# A minibinder against a Fibrella glyoxalase

The target, a glyoxalase from Fibrella: MMHDTSQNRDEGLLALRPEVATEPTTSNPAEAFQNGTLRPILKLQNELVLGLFRDYLTKRKQLGLEGRFARLPRPEQEAYIDHSVRTDQKFKNLLVGVVIGQFTTGEWTAFRIDEAELTRRTVQLIVQRLCSQIDLLVH

The starting minibinder: GLTIKELYYEYIIPNYGDEIDEEVEKVFLNGTPKEVKEYLNKKLKEVKEELDPDSDEYNDKTMFYFMLRHAVKRNFLGLDDDDDDDDDN

Backbone model:
């Protein structure tokens, strides 16, 4: 037994990470965490996040030809996404958990040091990602 | 842009008609855009104070009043003042 379970899990999680667009170097630790940890994980989890939001819309009868979400103008669709992800606490916690579940031990330790700010950035990135893919949510 | 009554008949009713009660209707038909926004702010505050934030009713009602307020703010200049509780959402 050469490695403990935590080290083997961390190596596996990192191996799953997709490449993301080159990001500017930054001295801000929260921005560095966002660019080095959150963005790759959100790219990895993209299809799950879309599926979870589609489920959310379905449970609230907002999806489909007769659903309100598909009929709204784009700015209102974006407002719906932003409000739901930021204010529905059960849904927010679910989505944030999808991201945190992909953290290495070191990433979790770093996250806890600045948890409020890094949670805020995670939510912001989820909203941005969903808003950029609205066409996929309605089809 | 639209008047508040045009916004109500052309956008609010088509999208939210099955959730609109007489109180909301009276406010849109009789109020200025500022009065409608103030009413919606009041309703959002009431929901946040009276309902369990983990309930579906809380989420449905905050979404309803939020979306109405968003539509009003987007259609009437001068209503973007910072007395709204957007940061608490």
């Amino acid at each position: 037994m050469m490695h403990d379970t935590s080290q083997n899990r961390d190596e596996g999680l990192l191996a799953l990470r997709p490449e993301v667009a080159t990001e500017p170097t930054t001295s801000n630790p929260a921005e560095a965490f966002q660019n080095g940890t959150l963005r790759p994980i959100l790219k990895l989890q993209n299809e799950l996040v879309l599926g979870l939001f589609r489920d959310y819309l379905t449970k609230r009868k907002q999806l489909g030809l007769e659903g309100r979400f598909a009929r709204l103008p784009r700015p209102e669709q974006e407002a719906y996404i932003d409000h739901s992800v930021r204010t529905d606490q059960k849904f927010k916690n679910l989505l944030v958990g999808v991201v945190i579940g992909q953290f290495t031990t070191g990433e979790w330790t770093a996250f806890r040091i600045d948890e409020a700010e890094l949670t805020r950035r995670t939510v912001q990135l989820i909203v941005q990602r969903l808003c950029s893919q609205i066409d996929l949510l309605v089809h | 842009g639209l008047t508040i009554k045009e916004l109500y008949y052309e956008y609010i009713i088509p999208n939210y008609g099955d959730e609109i009660d007489e109180e909301v209707e009276k406010v849109f038909l009789n109020g200025t855009p500022k009065e409608v926004k103030e009413y919606l702010n009041k309703k959002l505050k009431e929901v946040k104070e009276e309902l369990d934030p983990d309930s579906d009713e809380y989420n449905d009602k905050t979404m309803f009043y939020f979306m109405l307020r968003h539509a009003v703010k987007r259609n009437f200049l001068g209503l973007d003042d910072d007395d709204d509780d957007d940061d608490d959402n």

Every structure here is a prediction, and every binding outcome is inferred from those structures rather than measured.

## Helices 1 and 4 of the binder

What happens if the binder takes Y16W and M67N together? Y16 rests against the target's R68, and M67 lies across its E76, A79 and Y80. The pair is predicted to impair binding severely, and no reliable complex emerges. Short, polar asparagine may be a poor substitute for methionine's greasy reach, but the bulkier tryptophan could equally be responsible.

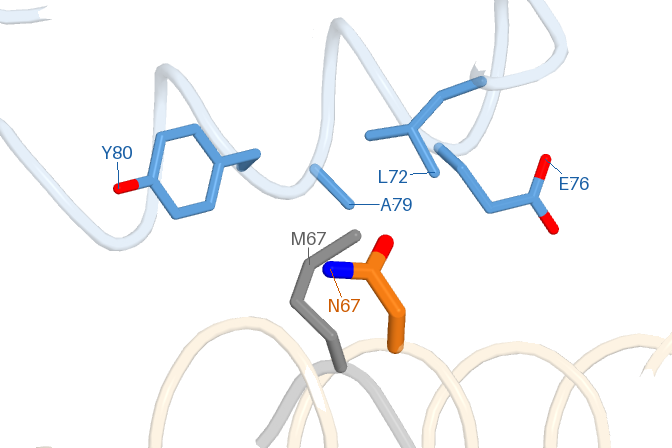
M67N near target L72, E76, A79 and Y80, with the old side chain gray, the new one orange and target residues blue. Each close-up shows one of several predicted models, with close polar atoms joined by dashes; only those that persist from model to model count as bonds in the text.

What about N15K, where the binder's asparagine makes a backbone hydrogen bond to target R68 and leans on L72? This swap is predicted to impair binding greatly. Lysine keeps both contacts, so they do not explain the result. Plausibly, a positive charge is unwelcome beside the target's R68 and R71.

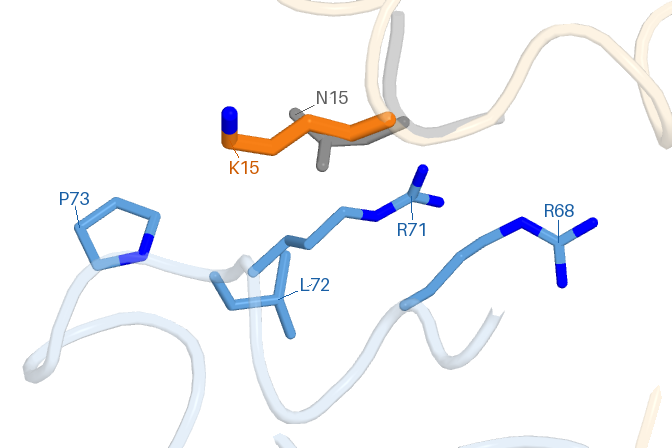
N15K with target R68, R71, L72 and P73.

Can helix 4 take N59D with R74N? The binder's N59 touches and hydrogen bonds to target D88, while its R74 lies on P75 and forms a salt bridge with E76. Binding is predicted to be badly impaired, with no dependable placement on the target. Either swap could be at fault, since one brings an acid toward an acid and the other removes an acid's positive partner.

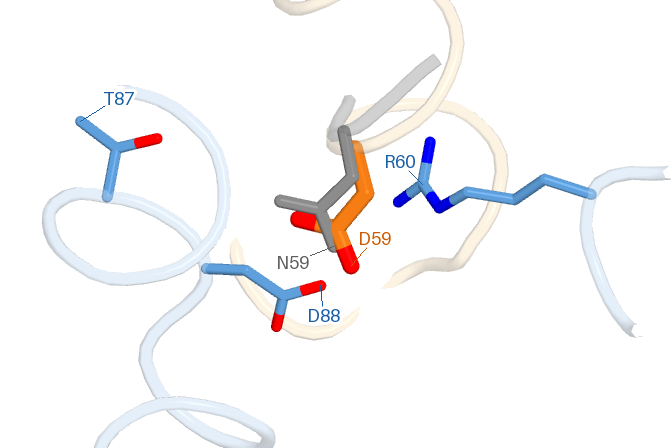
N59D with target R60, T87 and D88.

## The margins of the interface

The binder's T62 only grazes target H83, so what does T62H do? Predicted binding stays about the same, and the starting design remains the current lead. Histidine does form a hydrogen bond to H83, but such a bond may do little more than replace bonds to water.

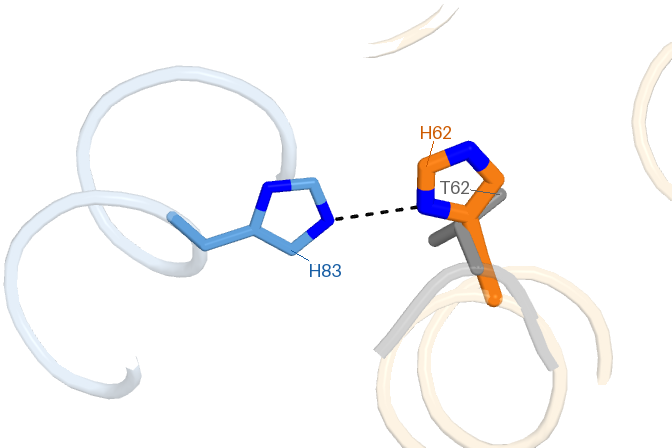
T62H with target H83.

And T3S, at a binder loop position with no lasting hold on the target? This step is predicted to leave binding essentially unchanged and is set aside. Serine makes no steady contact either, so the missing methyl group probably goes unnoticed.

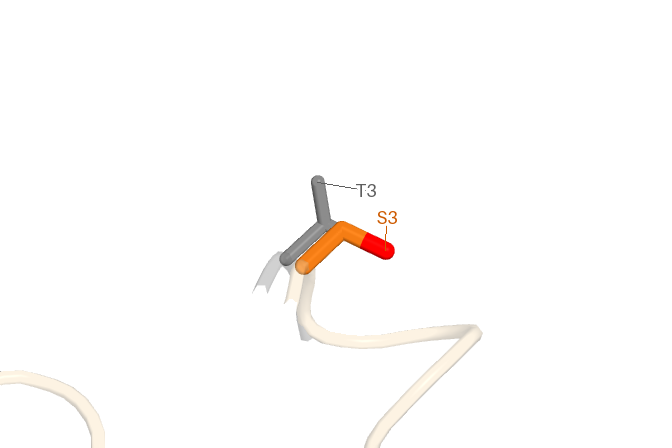
T3S, with no target residue close enough to be drawn.

What comes of K34E with D54N? The binder's K34, in helix 3, has no regular target contact, and its loop residue D54 brushes the target's Q89 and K90. Together the swaps are predicted to improve binding, and both enter the current lead. E34 stays clear of the target, while N54 gains a backbone hydrogen bond to K90. A better seated loop is one possible reason, though neither swap is tested alone.

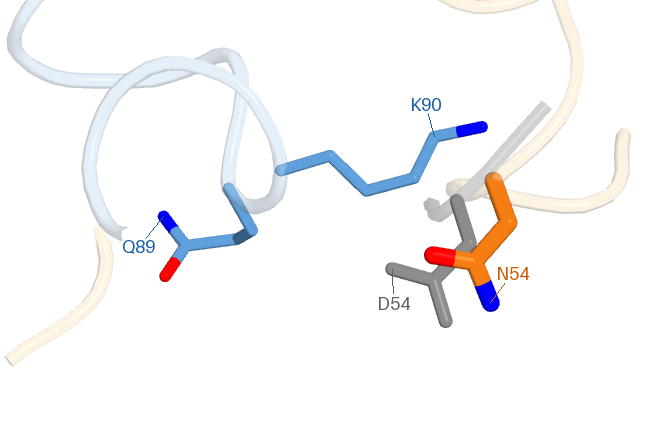
D54N with target Q89 and K90.

How does the binder respond to D56Y and D88S? Its D56 now skims target R60, and its own D88, in the tail, holds nothing steadily. The combination is predicted to impair binding. The new tyrosine packs against R60, the serine stays free, and binder H70 gains packing on target E76, but binder D60 loses its salt bridge to R60. That arginine may prefer acidic partners to a ring, although the tail swap cannot be excluded.

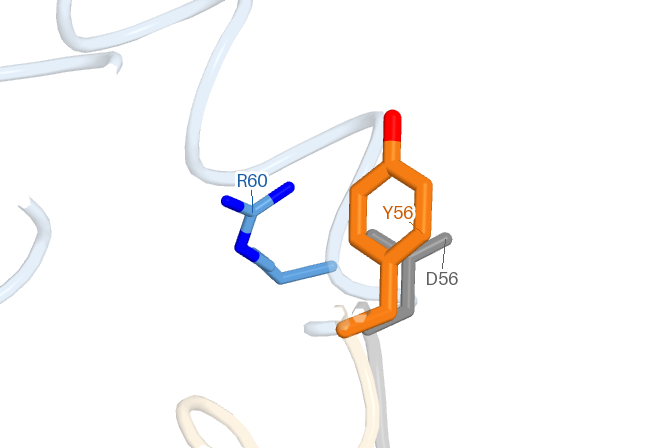
D56Y with target R60.

## The R68 patch and the helix 4 face

Suppose E19R reverses the charge of a binder residue that forms a salt bridge with target R68. What follows? The reversal is predicted to impair binding. The new arginine makes only glancing contact with the target's Q62 and R68, so losing the ion pair is a likely cost in this design.

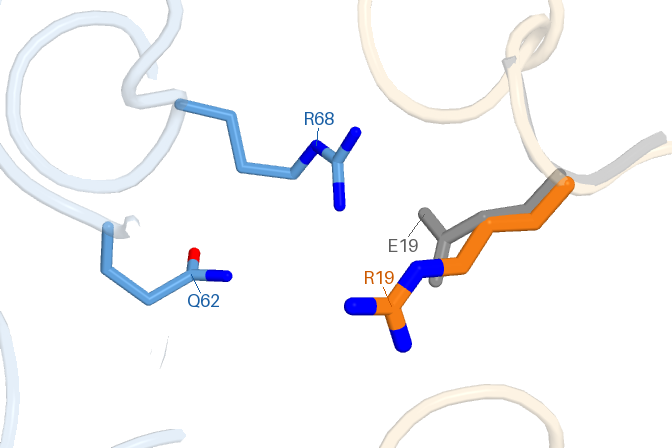
E19R with target Q62 and R68.

How does N15L fare, replacing the binder asparagine that lies on target L72 and shares a backbone hydrogen bond with R68? Leucine is predicted to improve binding and joins the current lead. It keeps the backbone bond and packs on target R71. Elsewhere, binder M67 reaches target L72 as binder Y11 leaves it, and binder H70 hydrogen bonds to target E76. An arginine has a hydrocarbon stem beneath its charged tip, and leucine probably suits that stem without bringing the repulsion that lysine would.

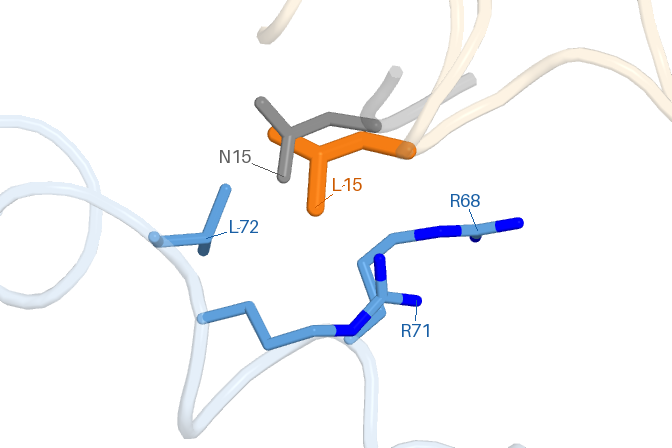
N15L with target R68, R71 and L72.

What if F66E and H70K put charges on helix 4? The binder's F66 covers target A79 and H83, and its H70 touches A79 and hydrogen bonds to E76. The step is predicted to impair binding drastically, leaving no trustworthy bound arrangement. Lysine might seem a good partner for E76, but trading both rings for charged chains probably leaves the nonpolar A79 poorly covered.

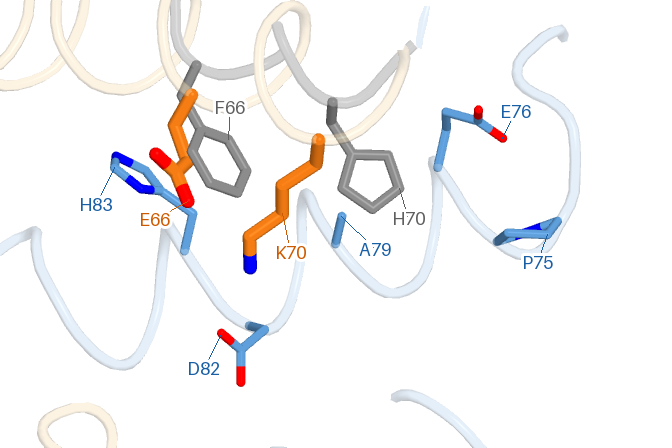
F66E and H70K with target P75, E76, A79, D82 and H83.

What do Y11V and N59D do, given that binder Y11 rests on target P73 and binder N59 on target D88? They are predicted to impair binding. Valine loses steady contact, and D59 sets its negative charge close to D88, although binder L15 picks up target L72. Lost reach and repulsion could both contribute, and this step cannot separate them.

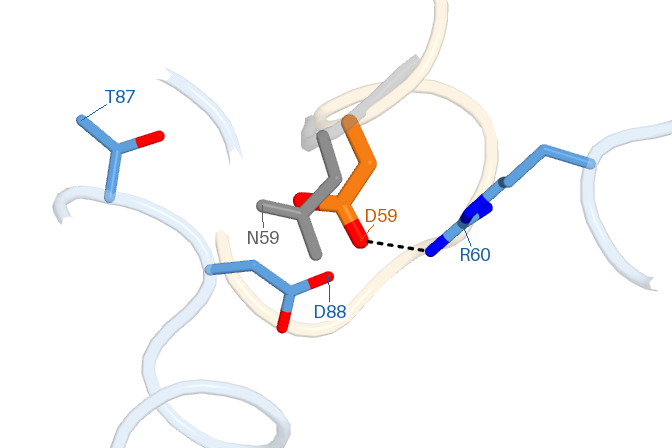
N59D with target R60, T87 and D88.

Does E19R behave the same way with L15 in place, when binder E19 still pairs with target R68? This time predicted binding hardly changes, and the glutamate stays. R19 sits close to the like charge of R68, so the contacts do not explain the tolerance. The salt bridge's value may depend on the surrounding design.

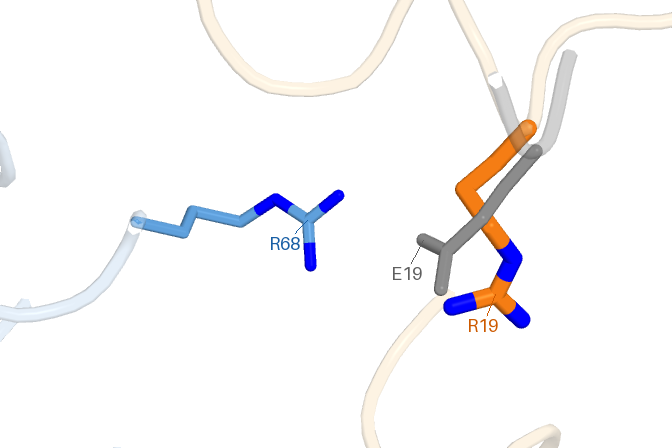
E19R with target R68.

And if Y11R replaces the binder tyrosine lying on target P73? The swap is predicted to be roughly neutral for binding and is not kept. Arginine still reaches P73 and adds a salt bridge to target E76. Binder L15 gains packing on target L72 and binder N59 a hydrogen bond to target D88, but binder H70 loses its hydrogen bond to E76. The gains and the loss may simply cancel.

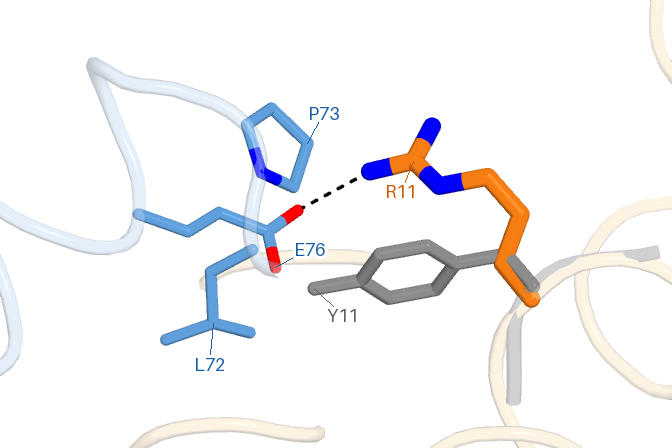
Y11R with target L72, P73 and E76.

## Around Y80, H83 and L72 of the target

Does a hydroxyl matter when F66Y alters the binder ring that covers target A79 and H83? No real change in binding is predicted, so phenylalanine remains. Tyrosine packs on the same residues, suggesting that the ring does the work and the hydroxyl adds little.

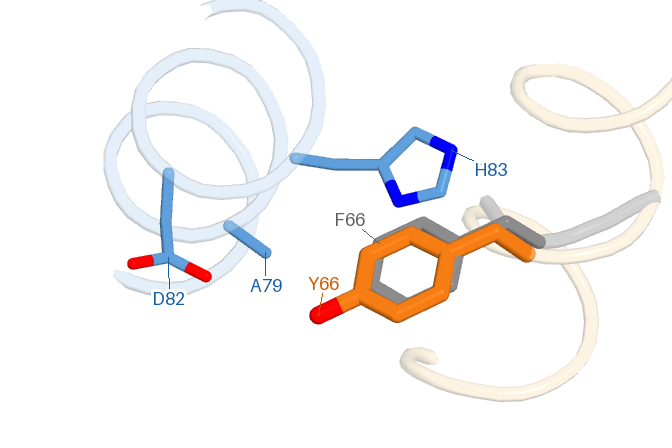
F66Y with target A79, D82 and H83.

Is one hydrophobic residue as good as another in M63I, where the binder's methionine spans target Y80, H83 and S84? Isoleucine is predicted to impair binding. It keeps Y80 and H83 but loses S84, while binder N59 gains a hydrogen bond to target D88. Isoleucine branches close to the backbone and may sit awkwardly where flexible methionine can adapt.

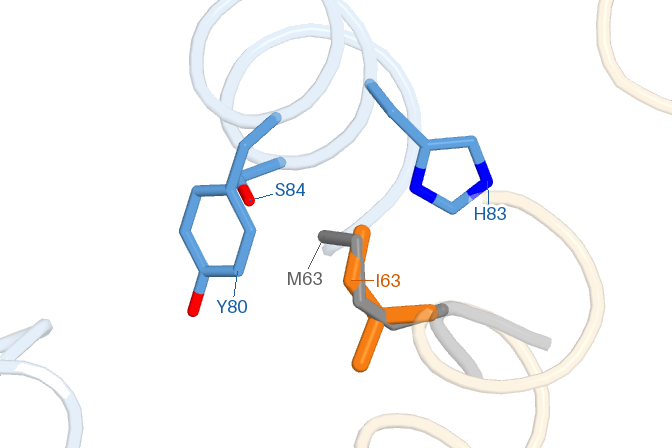
M63I with target Y80, H83 and S84.

What results from Y16E with H70N? Binder Y16 lies against target R68, and binder H70 engages target E76 and A79. These swaps are predicted to impair binding heavily, and no convincing complex forms. Glutamate could in principle pair with R68, but both positions give up a ring, and the packing lost at either may be decisive.

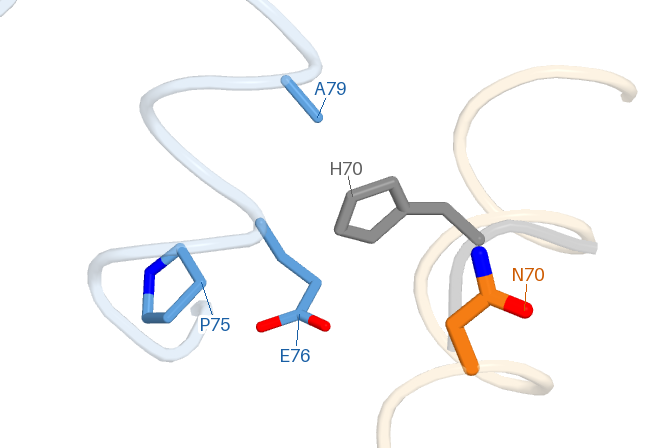
H70N with target P75, E76 and A79.

Would a longer chain matter in L15M, where the binder's leucine packs on target R71 and has a backbone hydrogen bond to R68? Binding is predicted to be much the same, and leucine is retained. Methionine keeps that bond and packs on R68, R71 and L72, but binder P14 loses its backbone hydrogen bond to R71. Either uncharged, greasy chain seems to suit the site.

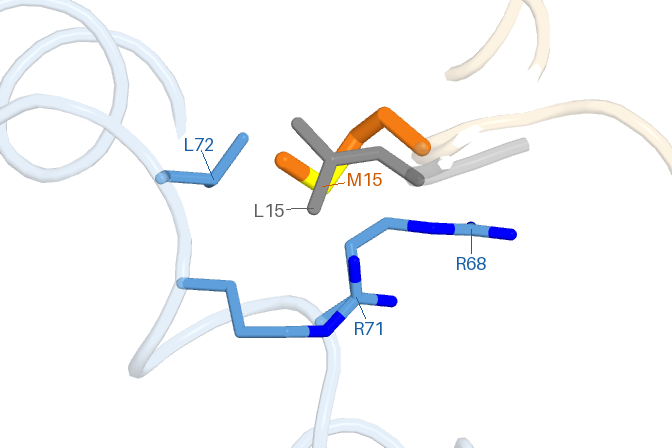
L15M with target R68, R71 and L72.

What happens when N59I arrives with M63S? Binder N59 touches target D88, and binder M63 stretches over target Y80, H83 and S84. The pair is predicted to improve binding, and both swaps pass into the current lead. I59 packs on the target's R60 and D88, S63 only brushes Y80 and H83, and binder D56 forms a salt bridge with R60. Since serine also gives up S84, that loss alone is unlikely to explain M63I. A small residue here may let the helix settle toward R60, but the credit cannot be divided between the swaps.

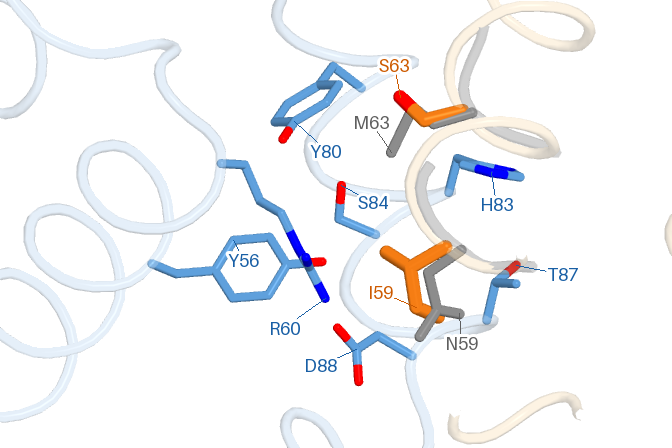
N59I and M63S with target Y56, R60, Y80, H83, S84, T87 and D88.

Can amides stand in through Y11N and M67Q? Binder Y11 sits on target P73, and binder M67 covers target L72, E76, A79 and Y80. This step is predicted to impair binding and is dropped. N11 has no steady contact, while Q67 keeps Y80 and hydrogen bonds to the backbone of E76. Binder L15 gains target L72, and binder H70 shifts its packing from E76 to P75. The new bond probably cannot repay the nonpolar contact lost at the two positions.

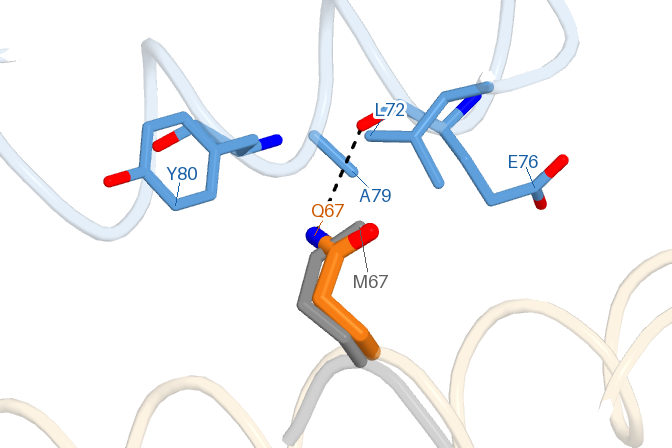
M67Q with target L72, E76, A79 and Y80.

## The interface as a whole

The best design carries N15L, K34E, D54N, N59I and M63S. It is predicted to bind far better than the start, with a confidently modelled interface.

Its sequence: GLTIKELYYEYIIPLYGDEIDEEVEKVFLNGTPEEVKEYLNKKLKEVKEELDPNSDEYIDKTSFYFMLRHAVKRNFLGLDDDDDDDDDN

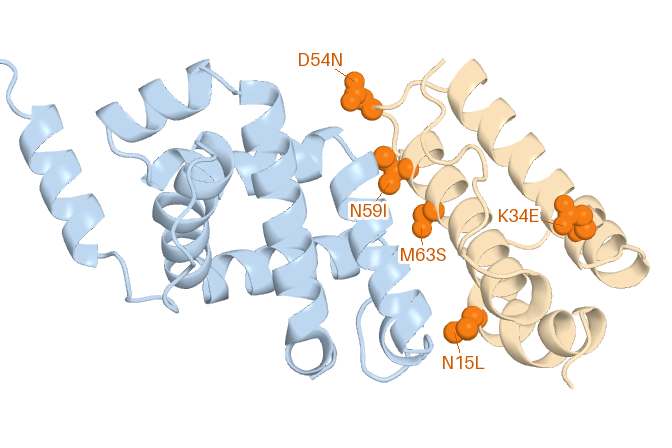
The final complex, with the target pale blue, the binder pale orange and side chains that differ from the start as orange spheres.

So what does this target want? Along binder helix 1, the predictions favor an uncharged, greasy residue at 15, leucine or methionine, against the target's R68 and R71. Binder Y16 and E19 also engage R68, though the glutamate is dispensable in one setting. Binder position 11 appears to need enough length to reach target P73, which tyrosine and arginine both have.

Along binder helix 4, they favor an aromatic ring at 66 over target A79 and H83, methionine at 67 across L72, E76, A79 and Y80, and binder H70 and R74 facing E76. The support for 67, 70 and 74, as for Y16, comes from paired swaps. Near target R60, they favor acids at binder positions 56 and 60, with isoleucine at 59 accompanied by serine at 63.

The predictions argue against lysine at binder position 15 and isoleucine at 63. More tentatively, they disfavor an acid at 59 beside target D88, and polar or charged replacements for the side chains that cover target A79. An added hydrogen bond or salt bridge is not enough by itself to improve predicted binding.